The nanobody covers a surface of helices, strands and connecting loops on its target, a DUF3768 domain-containing protein from Alphaproteobacteria, of which the sequence shown may be a single domain. All structures here are predictions, and each outcome reflects a computed assessment of the interface rather than a measurement.

Target sequence: MDEDSVTKIRQLNDHARCNFADCQIVLTRAVQKLENLDCLFTQIQQFDVFTQANDPYGEHDFGSLRFAGETIFWKIDYYDLDRRNHSPDPSDPNVTARVLTIMLGEEY

Starting nanobody sequence: QVQLQESGGGLVQAGGSLRLSCAASGSLFSIYVMGWYRQAPGKQREFVAISLSSFTNYAGSVKGRFTISRDNAKNTVYLQMNSLEPEDTAVYYCNVKQGLSSYWGQGTQVTVSA

This is the structural model for those sequences.
Amino acid sequence: MDEDSVTKIRQLNDHARCNFADCQIVLTRAVQKLENLDCLFTQIQQFDVFTQANDPYGEHDFGSLRFAGETIFWKIDYYDLDRRNHSPDPSDPNVTARVLTIMLGEEY
Amino acid sequence: QVQLQESGGGLVQAGGSLRLSCAASGSLFSIYVMGWYRQAPGKQREFVAISLSSFTNYAGSVKGRFTISRDNAKNTVYLQMNSLEPEDTAVYYCNVKQGLSSYWGQGTQVTVSA
């Protein structure tokens, strides 16, 4: 994948995470039961600790944080528009359905 | 299955205000995203605002002028649009996302005259 495609994917992922827009948002049942979800959403929106170890391709599609004594993972997956297969081109929002999943670390 | 009914669009002069409403009915989860998108003629549909629980967010072009709010008892989301500009002219669509499902209203026209 060339650098222009990775940059576009990162921009689309940052847009989805920072705005909770242009994506499906899935909360696991365990996450739905947590208190102060608005604070959790704010922390995910503000997440900026991308490193070579946790983000080796620079796509900004995964992160881990501590919240309310729990480890929380958030993850963006790229599907085709029917959500049956991987997207044919994650850099093209016209053929990609993004899903942002928020889960406990033990659920990953 | 979720049905959406939008209302509140219309014609307004620049600087004016409108309030859009979108009522959701059907099989709603306890947590779901409601939001507003818009599409001007010849342009792609763009994000305007979302509400998830009490968390809200806005596109940069409307921040400070538009306010999304929610009446959970009625499963209704509102978009208060102040200081309207001709560039806000578009069809405004209500959207509900829950789990892997996404539902769209038919849209309501907002026209802002100079």

Numbering is sequential along each chain and follows no antibody scheme. In the starting model, CDR2 meets target Phe20, Asp38 and Phe41, while CDR3 lies against target Cys23, Gln24, Arg83 and Val99. CDR1 rests on target Ile25, Leu27 and Gln32, and the framework contacts target His15, Asn19, Ala21 and Asp22. Each mutant is compared with the parent sequence, meaning the best design up to that point.

L100R, in CDR3, ranks far worse than the parent sequence. Binder Leu100 packs against target Val99 and hydrogen-bonds through its backbone to target Gln24 and Arg83. The mutant cannot be placed reliably, but a positive charge is plausibly ill suited to a site between a valine and another arginine.

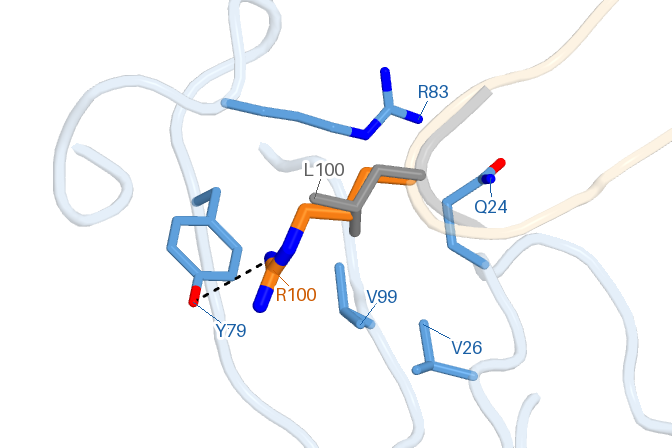
L100R beside target Gln24, Val26, Tyr79, Arg83 and Val99, with the old side chain in gray, the new one in orange and target residues in blue. Only one of the repeated predictions is pictured each time, with dashes for its possible hydrogen bonds; the text follows the consensus of the predictions, so the two can differ.

G99L is predicted to diminish binding sharply. Binder Gly99, also in CDR3, makes a backbone hydrogen bond to target Gln24, whereas leucine yields no dependable model of the complex. The loop may need glycine's small size or backbone freedom here.

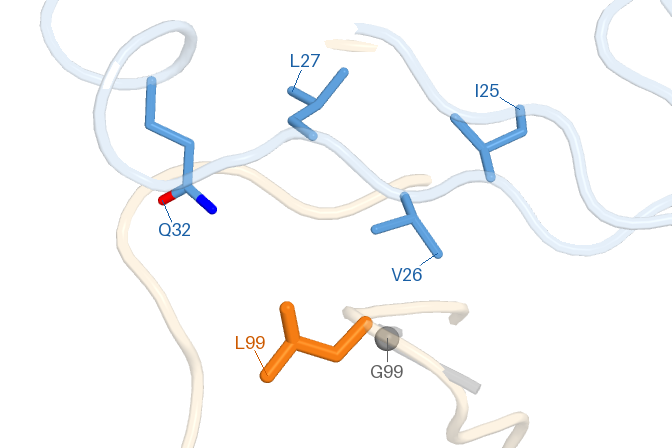
G99L with target Ile25, Val26, Leu27 and Gln32.

With S102D, the modelled interface improves greatly, and the mutant becomes the parent sequence. Both serine and aspartate at this CDR3 position only graze target Gln24, so direct contacts do not explain the gain.

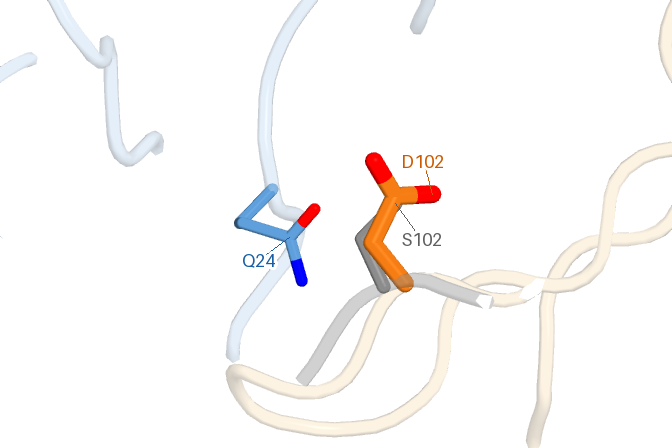
S102D near target Gln24.

I50L/L100F ranks much worse. In CDR2, Leu50 settles against target Phe20, which isoleucine only brushed. In CDR3, Phe100 lies on target Val26 and Val99 but loses leucine's packing and backbone hydrogen bond with target Arg83. Binder Asn57 also trades a hydrogen bond to target Gln45 for one to the backbone of target Asn19. The ring may displace CDR3, although the two changes cannot be separated.

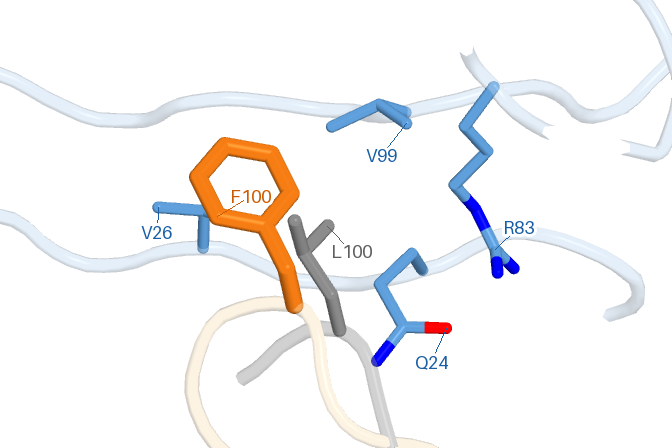
L100F among target Gln24, Val26, Arg83 and Val99.

Computed binding goes down steeply with G99T. The backbone hydrogen bond to target Gln24 disappears, and threonine makes only glancing contact with the strand from Gln24 to Val26. Binder Asn57 also loses its bond to target Gln45. As with leucine, a side chain here seems to hinder the loop's close approach.

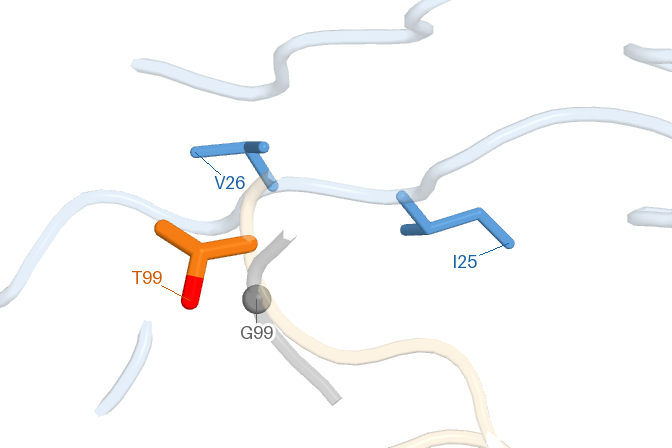
G99T beside target Ile25 and Val26.

F55Y, in CDR2, is expected to reduce affinity greatly. Binder Phe55 packs against target Phe20, Phe41 and Gln45, with a backbone hydrogen bond to target Asp38. No trustworthy arrangement emerges for tyrosine, whose added hydroxyl may make the ring too long for the site.

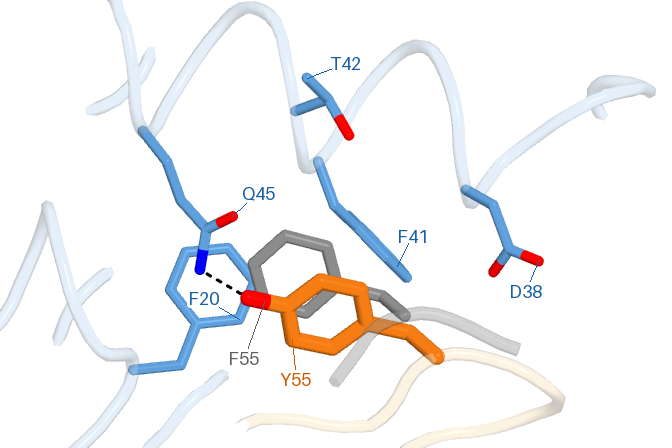
F55Y with target Phe20, Asp38, Phe41, Thr42 and Gln45.

With S54V, the modelled interface deteriorates markedly. Binder Ser54 hydrogen-bonds to target Asp38 through both backbone and side chain, whereas valine merely rests against it. The bonds from binder Phe55 to Asp38 and from binder Asn57 to target Gln45 also vanish. The carboxylate probably needs a hydroxyl partner to hold this part of CDR2 in place.

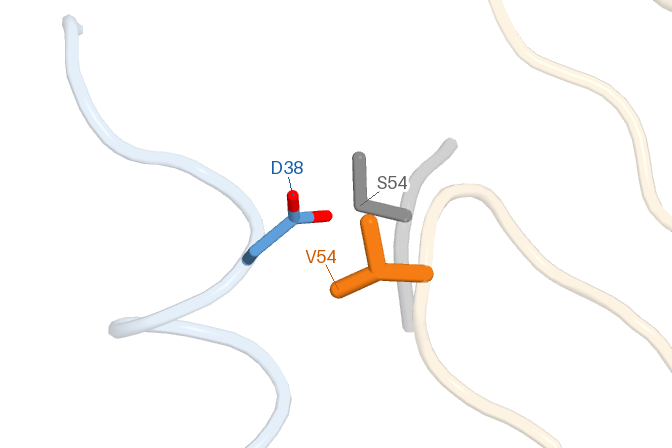
S54V next to target Asp38.

N57D ranks far below the parent sequence. Binder Asn57, in CDR2, hydrogen-bonds to target Asn19, Gln45 and the backbone of Cys18. The mutant's placement is uncertain, but aspartate has a similar shape, so the likely cause is its negative charge or the loss of the amide as a hydrogen-bond donor.

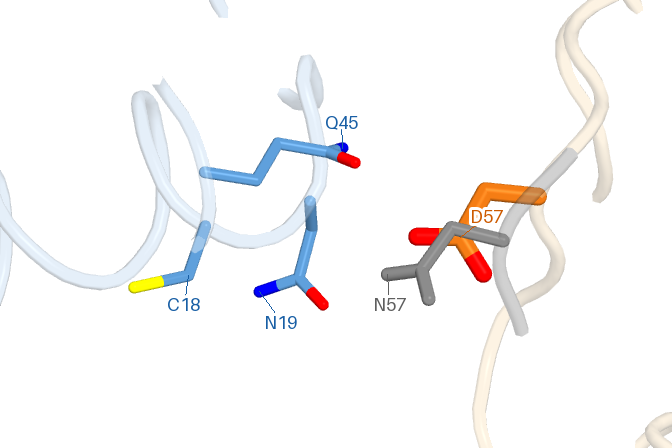
N57D with target Cys18, Asn19 and Gln45.

L52I is predicted to boost binding and is carried forward. Isoleucine keeps leucine's packing against target Phe20 and Phe41, and binder Phe55 gains a contact with target Asp38. Branching closer to the backbone may seat CDR2 better while preserving a hydrophobic partner for the two rings.

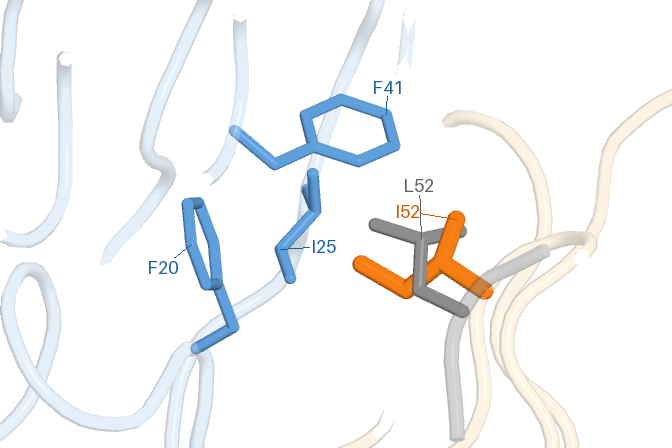
L52I with target Phe20, Ile25 and Phe41.

F29S/F55L ranks better, and both changes enter the parent sequence. Position 29, in CDR1, has no consistent contact with the target in either form. Leu55 retains packing on target Phe41 but gives up phenylalanine's contacts with Phe20 and Asp38. New hydrogen bonds join binder Ser53 to target Asp38, framework Gln44 to target Asn94, and binder Asn57 to the target Cys18 backbone, while Asn57 loses its bond to target Asn19. A smaller residue may let CDR2 resettle, but neither change can be credited alone.

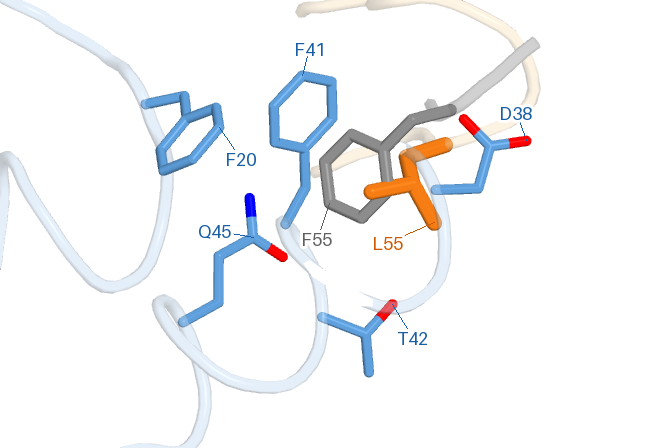
F55L with target Phe20, Asp38, Phe41, Thr42 and Gln45.

For I52T/G99Q, computed binding goes down heavily. The complex is too uncertain to read contacts from. Threonine puts a hydroxyl where binder Ile52 meets target Phe20 and Phe41, and glutamine replaces the glycine that bonds to target Gln24. Either could be responsible, although the earlier changes at position 99 make glutamine a likely contributor.

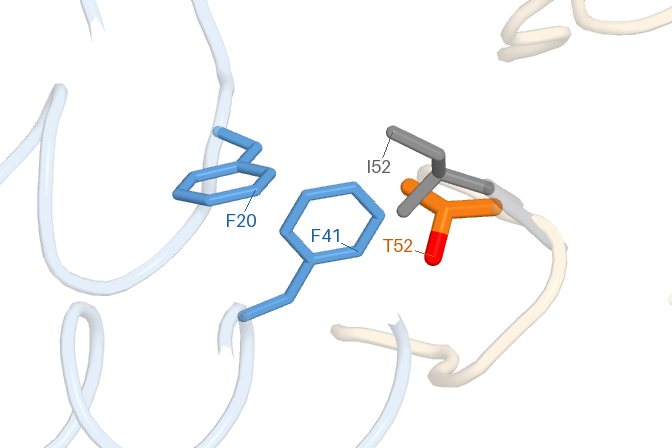
I52T, laid onto the earlier design's pose, with target Phe20 and Phe41.

L100N is expected to reduce affinity. Asparagine keeps the backbone hydrogen bond to target Arg83 but loses leucine's packing against target Val26, Arg83 and Val99. This suggests that the hydrophobic side chain contributes beyond what the backbone provides.

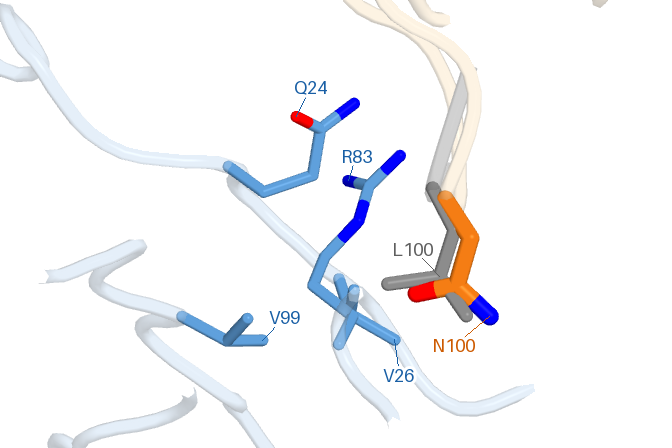
L100N among target Gln24, Val26, Arg83 and Val99.

L55N leaves computed binding about the same, and leucine stays. Asparagine still lies against target Phe41 and adds hydrogen bonds to target Thr42 and Gln45, while binder Ile50 gains contact with target Ala21. However, the bonds from binder Gln44 to target Asn94 and from binder Asn57 to target Cys18 are lost. Gains and losses may cancel at a site that offers both aromatic and polar partners.

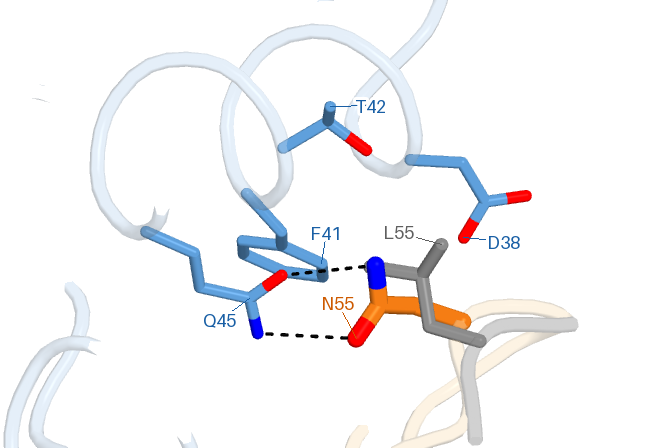
L55N with target Asp38, Phe41, Thr42 and Gln45.

With S101P, the modelled interface deteriorates severely. Binder Ser101 makes a backbone hydrogen bond to target Gln24, which proline, lacking an amide hydrogen, does not reproduce. CDR3 appears to shift: binder Lys97 leaves Gln24 for target Ile25 and a bond to the Cys23 backbone, and binder Gly99 pairs with the Ile25 backbone. Binder Gln44 and Asn57 also lose their bonds to target Asn94 and Cys18, respectively.

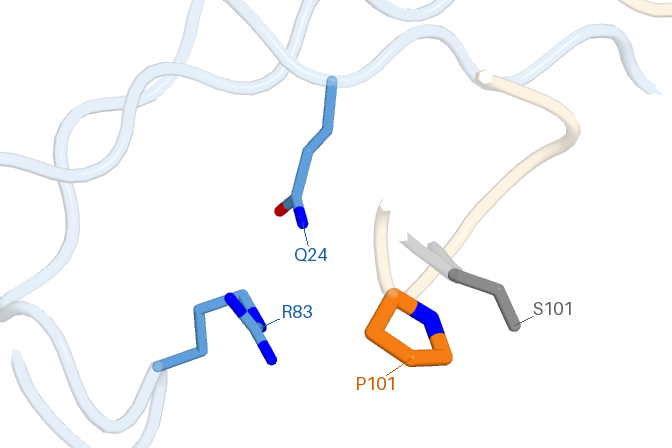
S101P near target Gln24 and Arg83.

K97Y ranks far worse. Binder Lys97, in CDR3, lies against target Cys23 and Gln24, and the mutant has no well-defined position on the target. A rigid ring may not fit where the flexible lysine does, or the positive charge may matter.

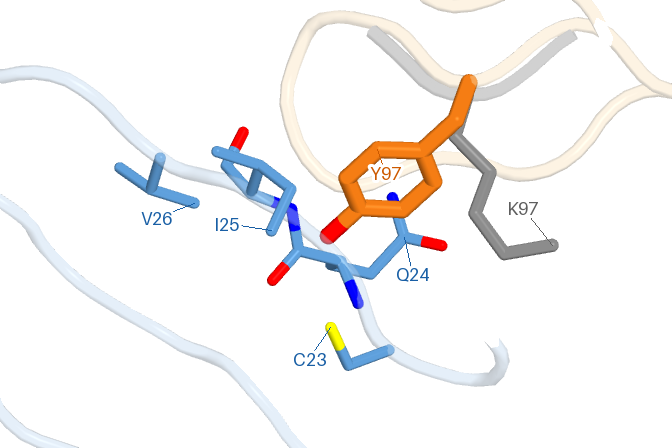
K97Y, laid onto the earlier design's pose, with target Cys23, Gln24, Ile25 and Val26.

I52T/L100M is predicted to diminish binding greatly. The changes alter both hydrophobic contacts, binder Ile52 on target Phe20 and Phe41, and binder Leu100 on target Val26, Arg83 and Val99. No reliable complex results. Both mutants carrying Thr52 behave this way, but each has a second change, so neither threonine nor methionine can be judged alone.

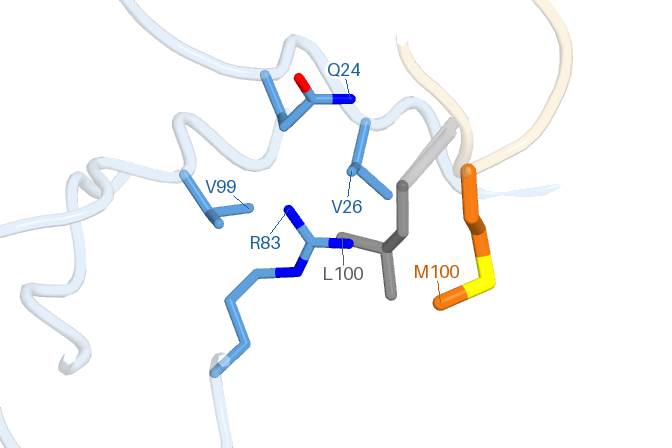
L100M, laid onto the earlier design's pose, with target Gln24, Val26, Arg83 and Val99.

I50A/L55Y is expected to reduce affinity substantially. Alanine, like isoleucine, only skims target Asn19 and Phe20. Tyr55 leaves target Phe41 to lie on Thr42 and Gln45, hydrogen-bonding to the latter, and binder Asn57 loses its bond to the target Cys18 backbone. The result agrees with F55Y in suggesting that tyrosine fits poorly, although I50A may contribute.

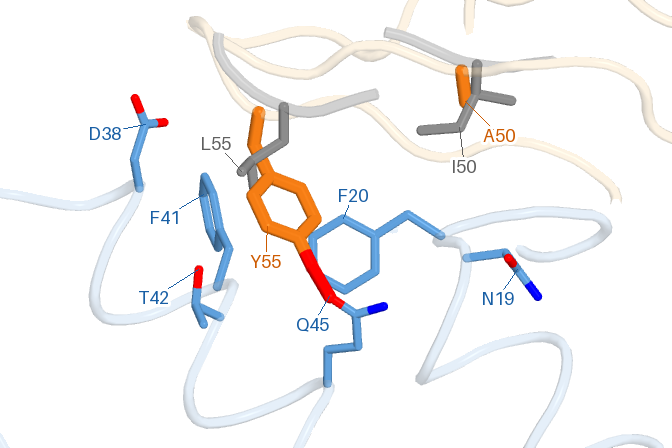
I50A/L55Y with target Asn19, Phe20, Asp38, Phe41, Thr42 and Gln45.

The best design overall carries F29S/L52I/F55L/S102D. It ranks far better than the starting nanobody, and its interface is predicted with confidence.

Final nanobody sequence: QVQLQESGGGLVQAGGSLRLSCAASGSLSSIYVMGWYRQAPGKQREFVAISISSLTNYAGSVKGRFTISRDNAKNTVYLQMNSLEPEDTAVYYCNVKQGLSDYWGQGTQVTVSA

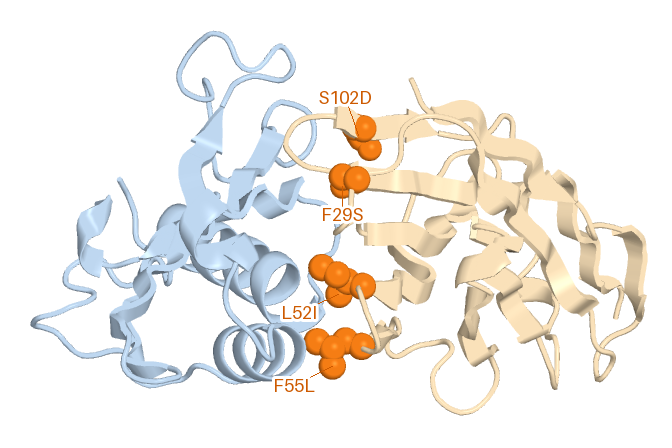
The final complex, with the target in pale blue, the binder in pale orange and side chains that differ from the start as orange spheres.

The predictions favor a binder that grips this target with both CDR2 and CDR3. In CDR2, they favor isoleucine at 52 against target Phe20 and Phe41, serine at 54 beside Ser53 to hydrogen-bond with target Asp38, and a neutral amide at 57 for target Gln45 and the Cys18 backbone. Position 55 suits a medium-sized residue that stays on target Phe41, either leucine or asparagine.

In CDR3, they favor lysine at 97, backbone hydrogen bonds to target Gln24 from Gly99 and Ser101, and leucine at 100 against target Val26, Arg83 and Val99. Aspartate at 102 gives the largest predicted gain despite scant contact. Binder Ile31, Val33, Tyr37, Gln44 and Phe47 complete the interface but remain untested.

The predictions argue against any of the side chains tried at 99, charged or polar replacements for Leu100, proline at 101, tyrosine at 55 or 97, valine at 54 and aspartate at 57. Threonine at 52 and phenylalanine or methionine at 100 are also suspect, although each appears only alongside another change.